User: The target is peptide methionine sulfoxide reductase MsrB: MSSDDLKRRLDPIQYAVTQEAATEPPFSGRYWNHVEPGKYRCVCCGVTLFDSSAKFDAGCGWPSYWEPVDAFCVERRTDTSHGMVRVEVRCHQCLAHLGHVFDDGPLPTGERYCINSAALDFNPDPS

The starting nanobody, numbered sequentially along its chain, is: EVQLLESGGGLVQPGGSLRLSCAASGFTFSDDFMSWVRQAPGKGPEWVSGISGDGSIIYYARSVKGRFTISRDNSKNTLYLQMNSLRAEDTAVYYCARLPFNLILSIREIFSYYRGQGTLVTVSS

Here is the predicted structure of the unmutated complex.
């Protein structure tokens, strides 16, 4: 999918987050407090990344998950920006920036995938 | 140099009120999301409340919603927390914290690098 196609389809914050690795302001996105059952898909390419069953309230202002739907649907990369060492999370299919993963999450994994709402598109489970 | 200086803590009876202040300097206060974080004795830190630079986005933890009010005065570079209907479980050291550049951080990183020295609130009969 071309950069021009994404600019046409995505609003400015979605493009800035997924293509330019920006971070949306905390508590500003659609999904930080969203609790409806369903799937969270990459806003750019539509692959399923997270399921609501792994979502939890981290209190940090972004949607948070203890695991993706499949370990191979995301890509992890070391991020040394801002004088810190963090682990960036990207969509494996299209390399869109999603957010970061930390080791301060709950059981069962102990991990917290802290993801920009602007990188996600929610699909509710069938009624 | 970045400074966050909390004040207004003290001893108060259950049901009482306190107002915390945080004087900020060394950064563009109006640009940053600001927060109150507390740590009770023997417990890990927890988010209490947060407010965006222009005040348009406000967050409260469920345990304090309806009792606490966060505010900021950008002309005075000051963050406030009005705490009403205080309970024994509100006893903690309260810290003013900033979230620069909307970085996604762990609470450990915020607690290590992006907070003031804290002000003690004790709620006891």
């Amino acid at each position: 999918m071309s950069s021009d196609d994404l600019k046409r389809r995505l609003d400015p914050i979605q493009y800035a987050v997924t293509q330019e690795a920006a971070t949306e302001p905390p508590f500003s996105g659609r999904y930080w407090n969203h609790v409806e059952p369903g799937k969270y898909r990459c806003v750019c390419c539509g692959v399923t990344l997270f399921d609501s069953s792994a979502k939890f309230d981290a209190g940090c202002g972004w949607p948070s998950y203890w695991e993706p739907v499949d370990a191979f649907c995301v890509e992890r990369r070391t991020d040394t920006s801002h004088g810190m060492v963090r682990v960036e999370v990207r969509c494996h299919q299209c390399l869109a920036h999603l957010g970061h993963v930390f080791d301060d999450g709950p059981l069962p994994t102990g991990e917290r995938y802290c993801i920009n709402s602007a990188a996600l598109d929610f699909n509710p489970d069938p009624s | 140099e970045v400074q966050l200086l909390e004040s207004g803590g003290g001893l108060v009876q259950p049901g009482g009120s306190l107002r915390l202040s945080c004087a900020a300097s060394g950064f563009t206060f109006s640009d940053d999301f600001m927060s109150w974080v507390r740590q009770a004795p023997g417990k890990g830190p927890e988010w209490v409340s947060g407010i965006s630079g222009d005040g348009s986005i406000i967050y409260y933890a469920r345990s304090v919603k309806g009792r606490f009010t966060i505010s900021r005065d950008n002309s005075k570079n000051t963050l406030y927390l009005q705490m009403n209907s205080l309970r024994a479980e509100d006893t903690a050291v309260y810290y003013c914290a900033r979230l620069p550049f909307n970085l996604i951080l762990s609470i450990r990183e915020i607690f290590s690098y992006y907070r003031g020295q804290g002000t003690l609130v004790t709620v006891s009969s």

Model: Every structure and effect here comes from prediction, with nothing measured in a lab.

User: What does the binder substitution p.Ile104Met, in CDR3, do?

Model: It is expected to enhance affinity, and this design becomes the incumbent. The starting nanobody has no reliable placement on MsrB, whereas Met104 nestles among target Thr23, Trp62, Gly99, Phe102, Cys114, Ile115 and Asn116, its backbone hydrogen-bonded to target Arg86. A flexible, unbranched thioether probably fits this partly aromatic pocket better than branched isoleucine.

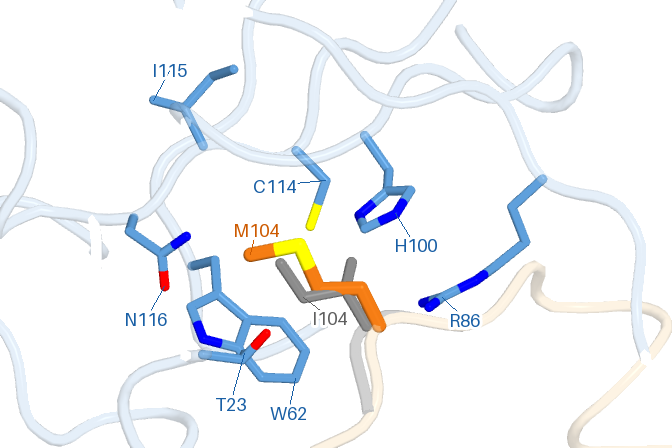
The site of p.Ile104Met, with the old side chain gray, the new one orange and target residues, including Trp62, Arg86 and Cys114, blue. These views use one predicted model apiece and draw its polar contacts as dashes; the discussion ignores those that don't recur across predictions.

User: What about p.Met104Gly with p.Ser106Asp, both in CDR3?

Model: The pair ranks far lower. In the incumbent, Met104 fills the pocket and Ser106 rests against target Phe102; the variant cannot be placed with confidence. Emptying the pocket and putting a charge beside an aromatic ring could both contribute.

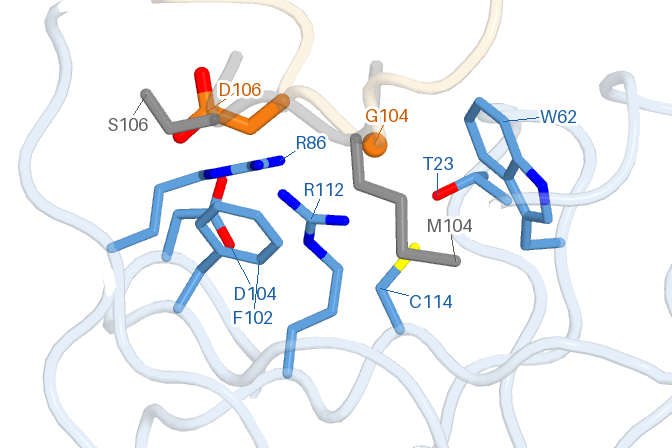
Substitutions p.Met104Gly and p.Ser106Asp, with target Trp62, Phe102 and Arg112.

User: And p.Phe33Met in CDR1 with p.Tyr59Leu in CDR2?

Model: The predicted effect is negative. Binder position 33 keeps target Phe27 but loses Pro26, while Leu59 retains tyrosine's contacts with target Phe27 and Trp32 and adds Gly59. Neighbouring contacts also shift. Flat rings may suit this patch better, but neither substitution is isolated.

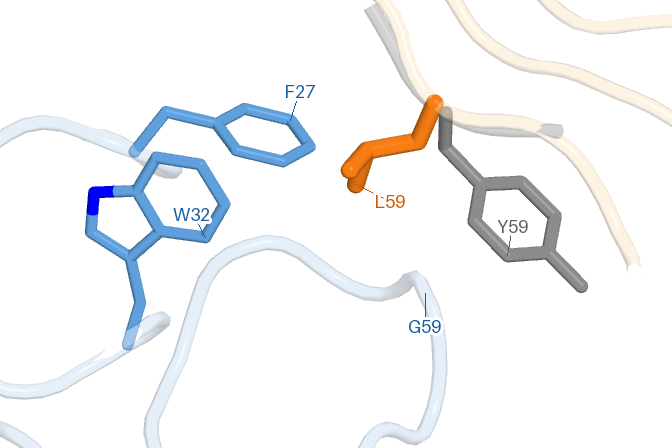
A view of p.Tyr59Leu near target Phe27, Trp32 and Gly59, with the old binder overlaid on the new pose.

User: Suppose p.Tyr59Leu comes with p.Leu105Met in CDR3?

Model: That design is predicted to bind worse. The incumbent's Tyr59 lies against target Phe27 and Trp32, and its Leu105 touches target Met84 while making a backbone hydrogen bond to Arg112. The variant has no dependable pose, so the loss cannot be traced to particular contacts.

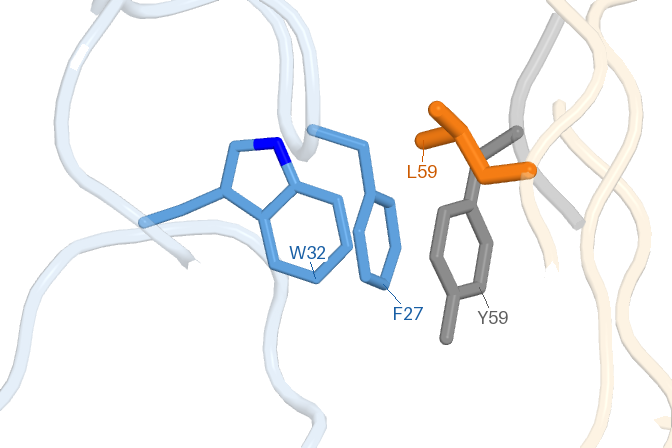
The site of p.Tyr59Leu, with target Phe27 and Trp32.

User: How does p.Tyr59Arg fare alongside p.Asn102Asp in CDR3?

Model: Together they are expected to reduce affinity. Binder Arg59 still meets target Phe27 and Trp32. Binder position 102 keeps target Thr23 but lets go of Pro25, which binder Phe101 picks up. The contacts change little, though partly burying two new charges may carry a cost.

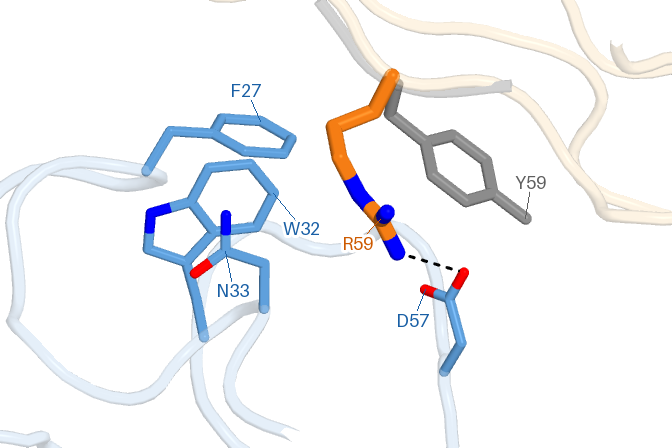
Substitution p.Tyr59Arg near target Phe27, Trp32 and Asp57, with the old binder superposed on the new pose.

User: What happens with p.Phe33Met plus p.Tyr59Phe?

Model: It ranks lower. Binder Met33 again lacks the contact with target Pro26, and Phe59 keeps target Phe27 but trades Trp32 for Gly59. Binder Ile57 now reaches target Trp32, and binder Phe101 reaches target Pro25 and Pro26, apparently without compensating. Either substitution could be responsible.

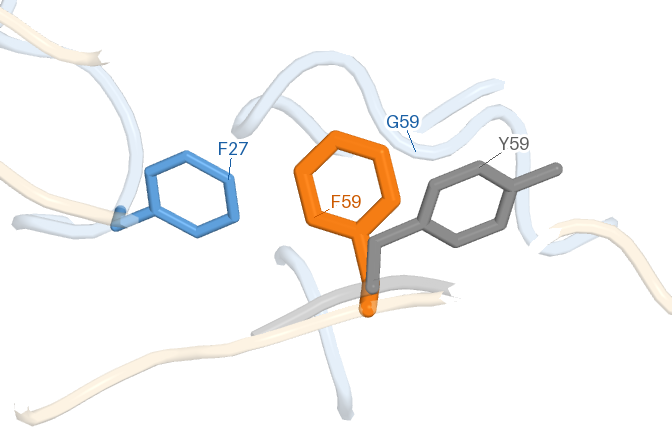
A view of p.Tyr59Phe beside target Phe27 and Gly59, with the old binder laid over the new pose.

User: What does p.Met104Gly do alone?

Model: Its predicted effect is negative. Glycine only grazes the pocket that methionine fills. Binder Leu103 takes over the backbone bond to target Arg86 but leaves Met84, and binder Leu105 and Ile107 lose their backbone bonds to target Arg112 and Asp104. This suggests that methionine also holds the surrounding loop in position.

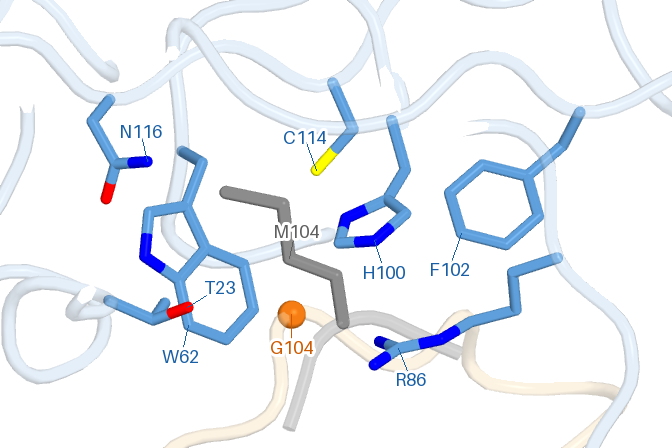
Substitution p.Met104Gly among target Trp62, Arg86, Phe102 and Cys114.

User: How does a round with p.Phe33Val and, in CDR3, p.Phe101Glu go?

Model: The design is predicted to bind better, and both substitutions join Met104 in the incumbent. Binder Val33 covers target Pro26 and Phe27, as phenylalanine does, with less bulk. Binder Glu101 leans on target Pro25, whereas Phe101 has no stable partner. Binder Ile57 gains target Trp32, and binder Asn102 loses target Pro25. Shedding two large rings may ease the fit, but the credit cannot be divided.

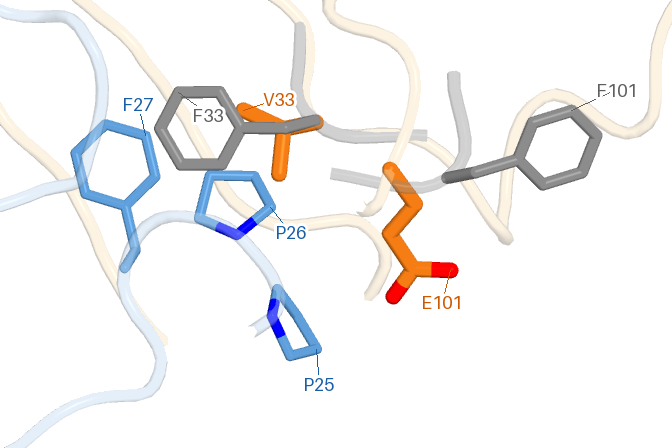
Substitutions p.Phe33Val and p.Phe101Glu by target Pro25, Pro26 and Phe27, with the old binder overlaid on the new pose.

User: And p.Ile58Val in CDR2?

Model: The predicted effect is neutral, so the incumbent stays. Binder Ile58 only brushes target Trp32, and valine makes no lasting contact. Removing a methyl group probably matters little at this edge of the interface.

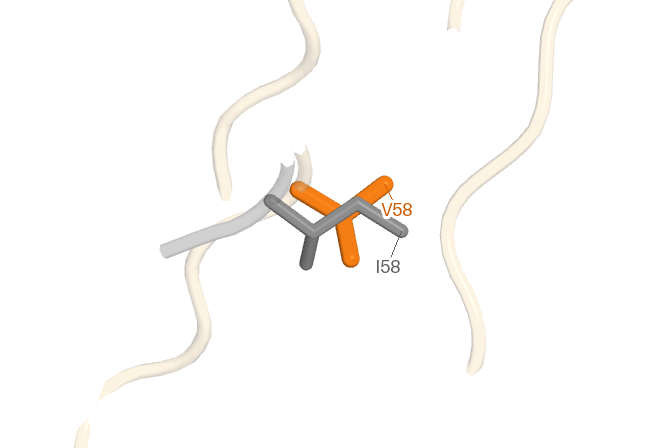
The site of p.Ile58Val, with no target residue near enough to draw.

User: What about p.Leu99Asp and p.Leu105Ile in CDR3?

Model: They are expected to reduce affinity greatly. The incumbent's Leu99 skims target Phe27 and its Leu105 sits against target Met84; the variant has no trustworthy placement. A charge in a nonpolar setting, or branching next to the backbone that bonds to target Arg112, might unsettle the loop.

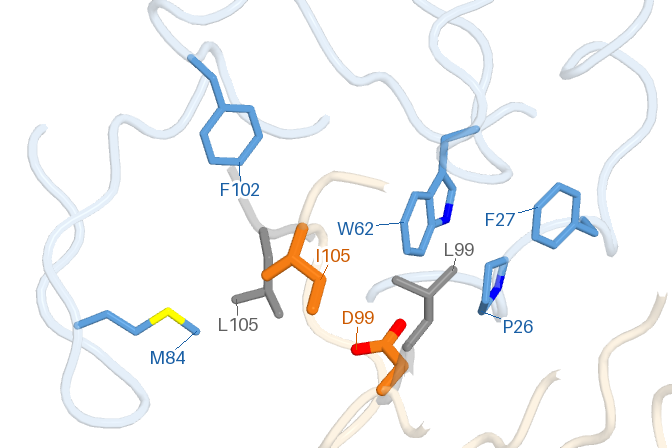
Substitutions p.Leu105Ile and p.Leu99Asp, with target Phe27, Trp62 and Met84.

User: How do p.Met104Trp and p.Ser106Glu compare with the incumbent?

Model: They rank far lower. No convincing pose replaces the one with binder Met104 in the pocket and Ser106 against target Phe102. Tryptophan may be too large for the pocket, and glutamate may sit poorly beside the aromatic ring.

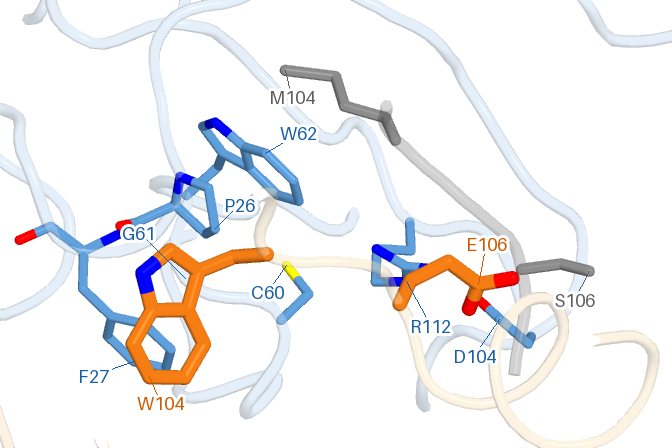
Substitutions p.Met104Trp and p.Ser106Glu near target Trp62, Asp104 and Arg112, with the variant laid onto the earlier design's pose.

User: What follows from p.Asn102His with p.Phe111Leu, both in CDR3?

Model: The predicted effect is strongly positive, and both enter the incumbent. Binder His102 keeps asparagine's hydrogen bond to the backbone of target Thr23 and adds packing against Pro25, plausibly because its ring offers both a polar group and a flat face. Binder position 111 has no persistent target contact either way, though it could influence loop shape, so histidine cannot take sole credit. The gain comes despite binder Leu103 leaving target Met84 and binder Arg108 losing a salt bridge to target Asp103.

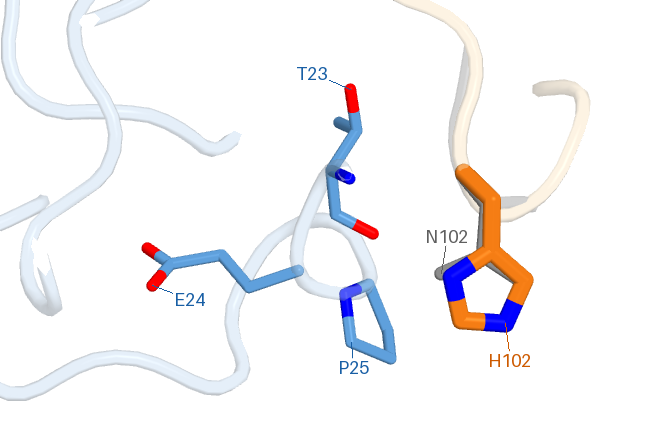
A view of p.Asn102His beside target Thr23, Glu24 and Pro25.

User: And p.Leu103Val with p.Met104Leu?

Model: This CDR3 variant is predicted to bind much worse. The incumbent's Leu103 rests on target His82, next to the pocket-filling methionine, but the variant's placement is uncertain. Both replacements are hydrophobic, which suggests that length and branching matter here too.

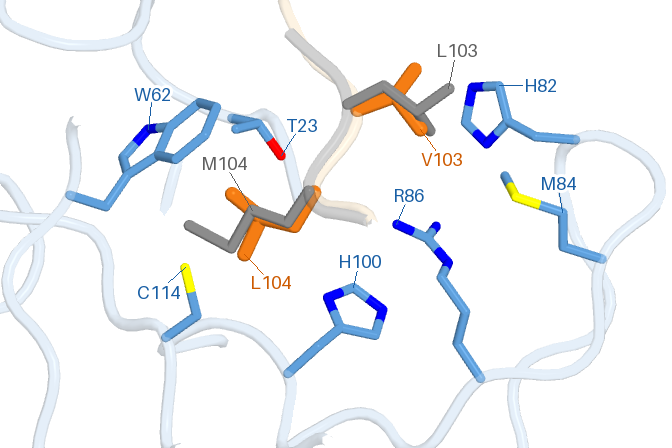
Substitutions p.Met104Leu and p.Leu103Val, with target Trp62, His82 and Cys114.

User: What about p.Tyr59Leu with p.Glu109Met in CDR3?

Model: The pair ranks far lower. In this incumbent, Tyr59 touches target Phe27, Trp32, Asp57 and Gly59 and hydrogen-bonds to Asp57. Leucine loses Asp57 entirely, and the binder's framework Trp47 loses target Ala58 and Cys60. Binder Met109 settles against target Arg86 and Phe102, which glutamate only skims, but that apparently does not make up the difference.

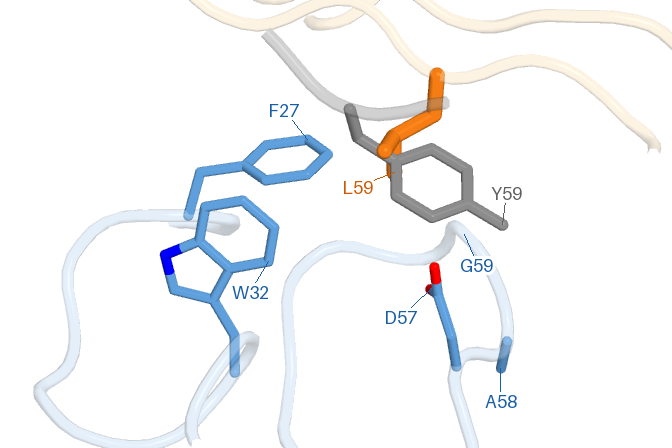
The site of p.Tyr59Leu, with target Phe27, Trp32, Asp57 and Ala58.

User: What does p.Tyr59Gly do by itself?

Model: It is expected to reduce affinity sharply. Glycine has only glancing contact with target Phe27 and Trp32 and none with Asp57. Binder Ile57 gains target Phe27, but binder Trp47 loses its hydrogen bond to the backbone of target Ala58. Tyrosine thus seems to support a neighbour's contact as well as its own.

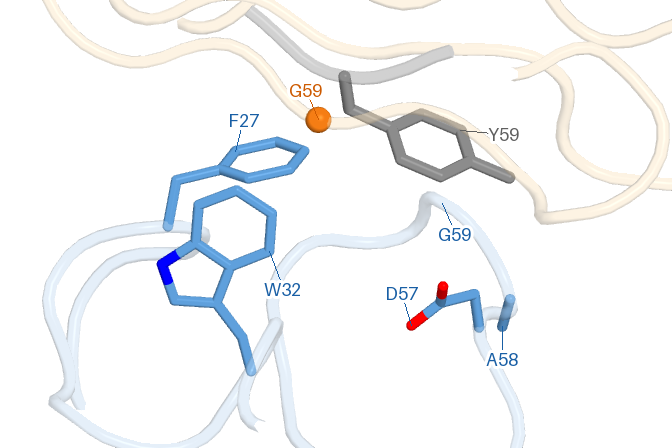
Substitution p.Tyr59Gly beside target Phe27, Trp32 and Asp57.

User: And p.Tyr59Arg by itself?

Model: The predicted effect is strongly negative. Arginine keeps target Phe27 and forms a salt bridge with Asp57, but gives up Trp32 and Gly59, while binder Trp47 parts from target Ala58 and Cys60. Binder Leu103 and Arg108 regain target Met84 and Asp103. Charge pairing appears to be a poor substitute for tyrosine's ring and hydroxyl.

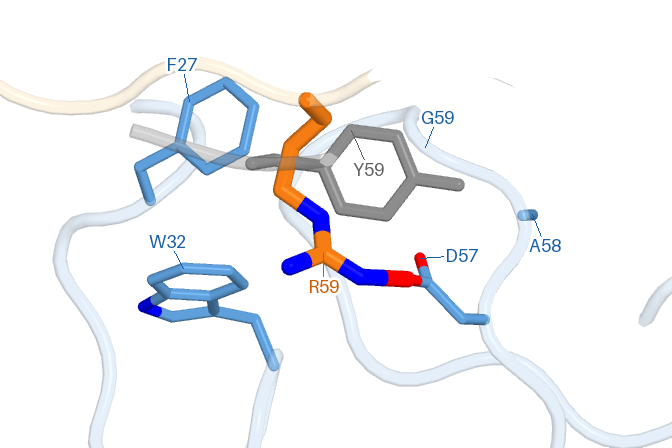
A view of p.Tyr59Arg with target Phe27, Trp32, Asp57 and Gly59.

User: How does a round with p.Leu103Gln and p.Leu105Glu go?

Model: The variant is predicted to bind far worse. Binder Gln103 still touches target His82. Binder Glu105 keeps the backbone bond to target Arg112 but loses Met84, which binder Glu109 now contacts. These modest changes explain little by themselves, though polar side chains probably pay a price for shedding water where leucines do not.

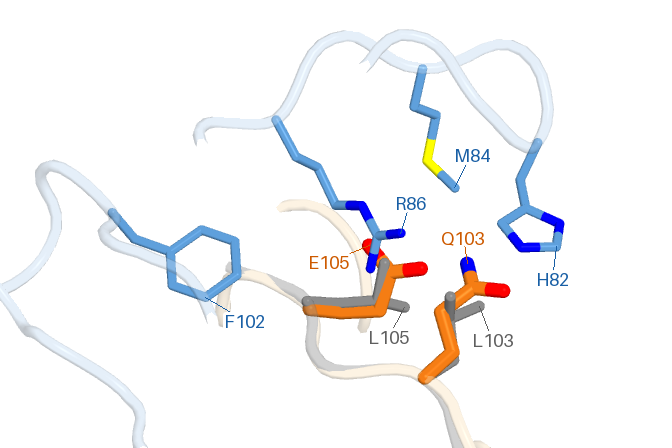
Substitutions p.Leu103Gln and p.Leu105Glu near target His82, Met84, Arg86 and Phe102.

User: Which design is best overall?

Model: The incumbent carrying p.Phe33Val, p.Phe101Glu, p.Asn102His, p.Ile104Met and p.Phe111Leu. It ranks far higher than the start and has a confidently predicted interface.

Its sequence is: EVQLLESGGGLVQPGGSLRLSCAASGFTFSDDVMSWVRQAPGKGPEWVSGISGDGSIIYYARSVKGRFTISRDNSKNTLYLQMNSLRAEDTAVYYCARLPEHLMLSIREILSYYRGQGTLVTVSS

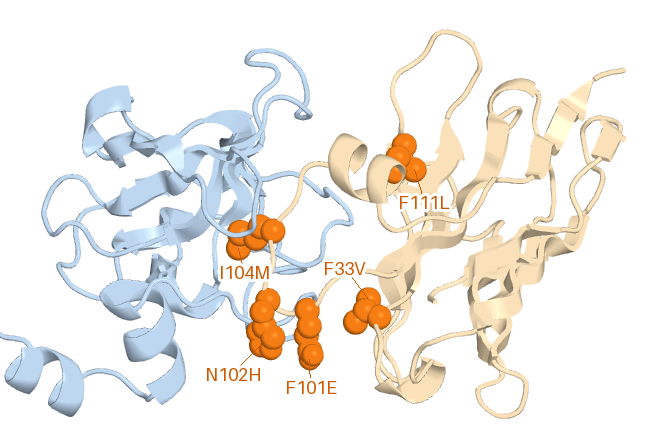
The whole final complex, with the target pale blue, the binder pale orange and side chains that differ from the start as orange spheres.

User: What does this target want from a binder?

Model: The predictions favor two anchors, each supported by single substitutions. One is methionine at binder position 104, in the pocket lined by target Trp62, Phe102 and Cys114. The other is tyrosine at binder position 59, lying against target Phe27 and Trp32 and hydrogen-bonding to Asp57, with binder Trp47 alongside on target Ala58 through Cys60.

The surrounding preferences are less certain because they come from paired substitutions. They point to compact Val33 in the binder against target Pro26 and Phe27, binder Glu101 and His102 by target Pro25, binder leucines 103 and 105 on target His82 and Met84, and a small, uncharged binder Ser106 beside target Phe102. The CDR3 backbone also needs to stay within hydrogen-bonding reach of target Arg86, Arg112 and Asp104.

On the binder, the predictions argue against replacing Tyr59, putting glycine or a branched or bulky residue at 104, swapping the leucines that flank it, or adding acidic side chains at 99, 105 or 106.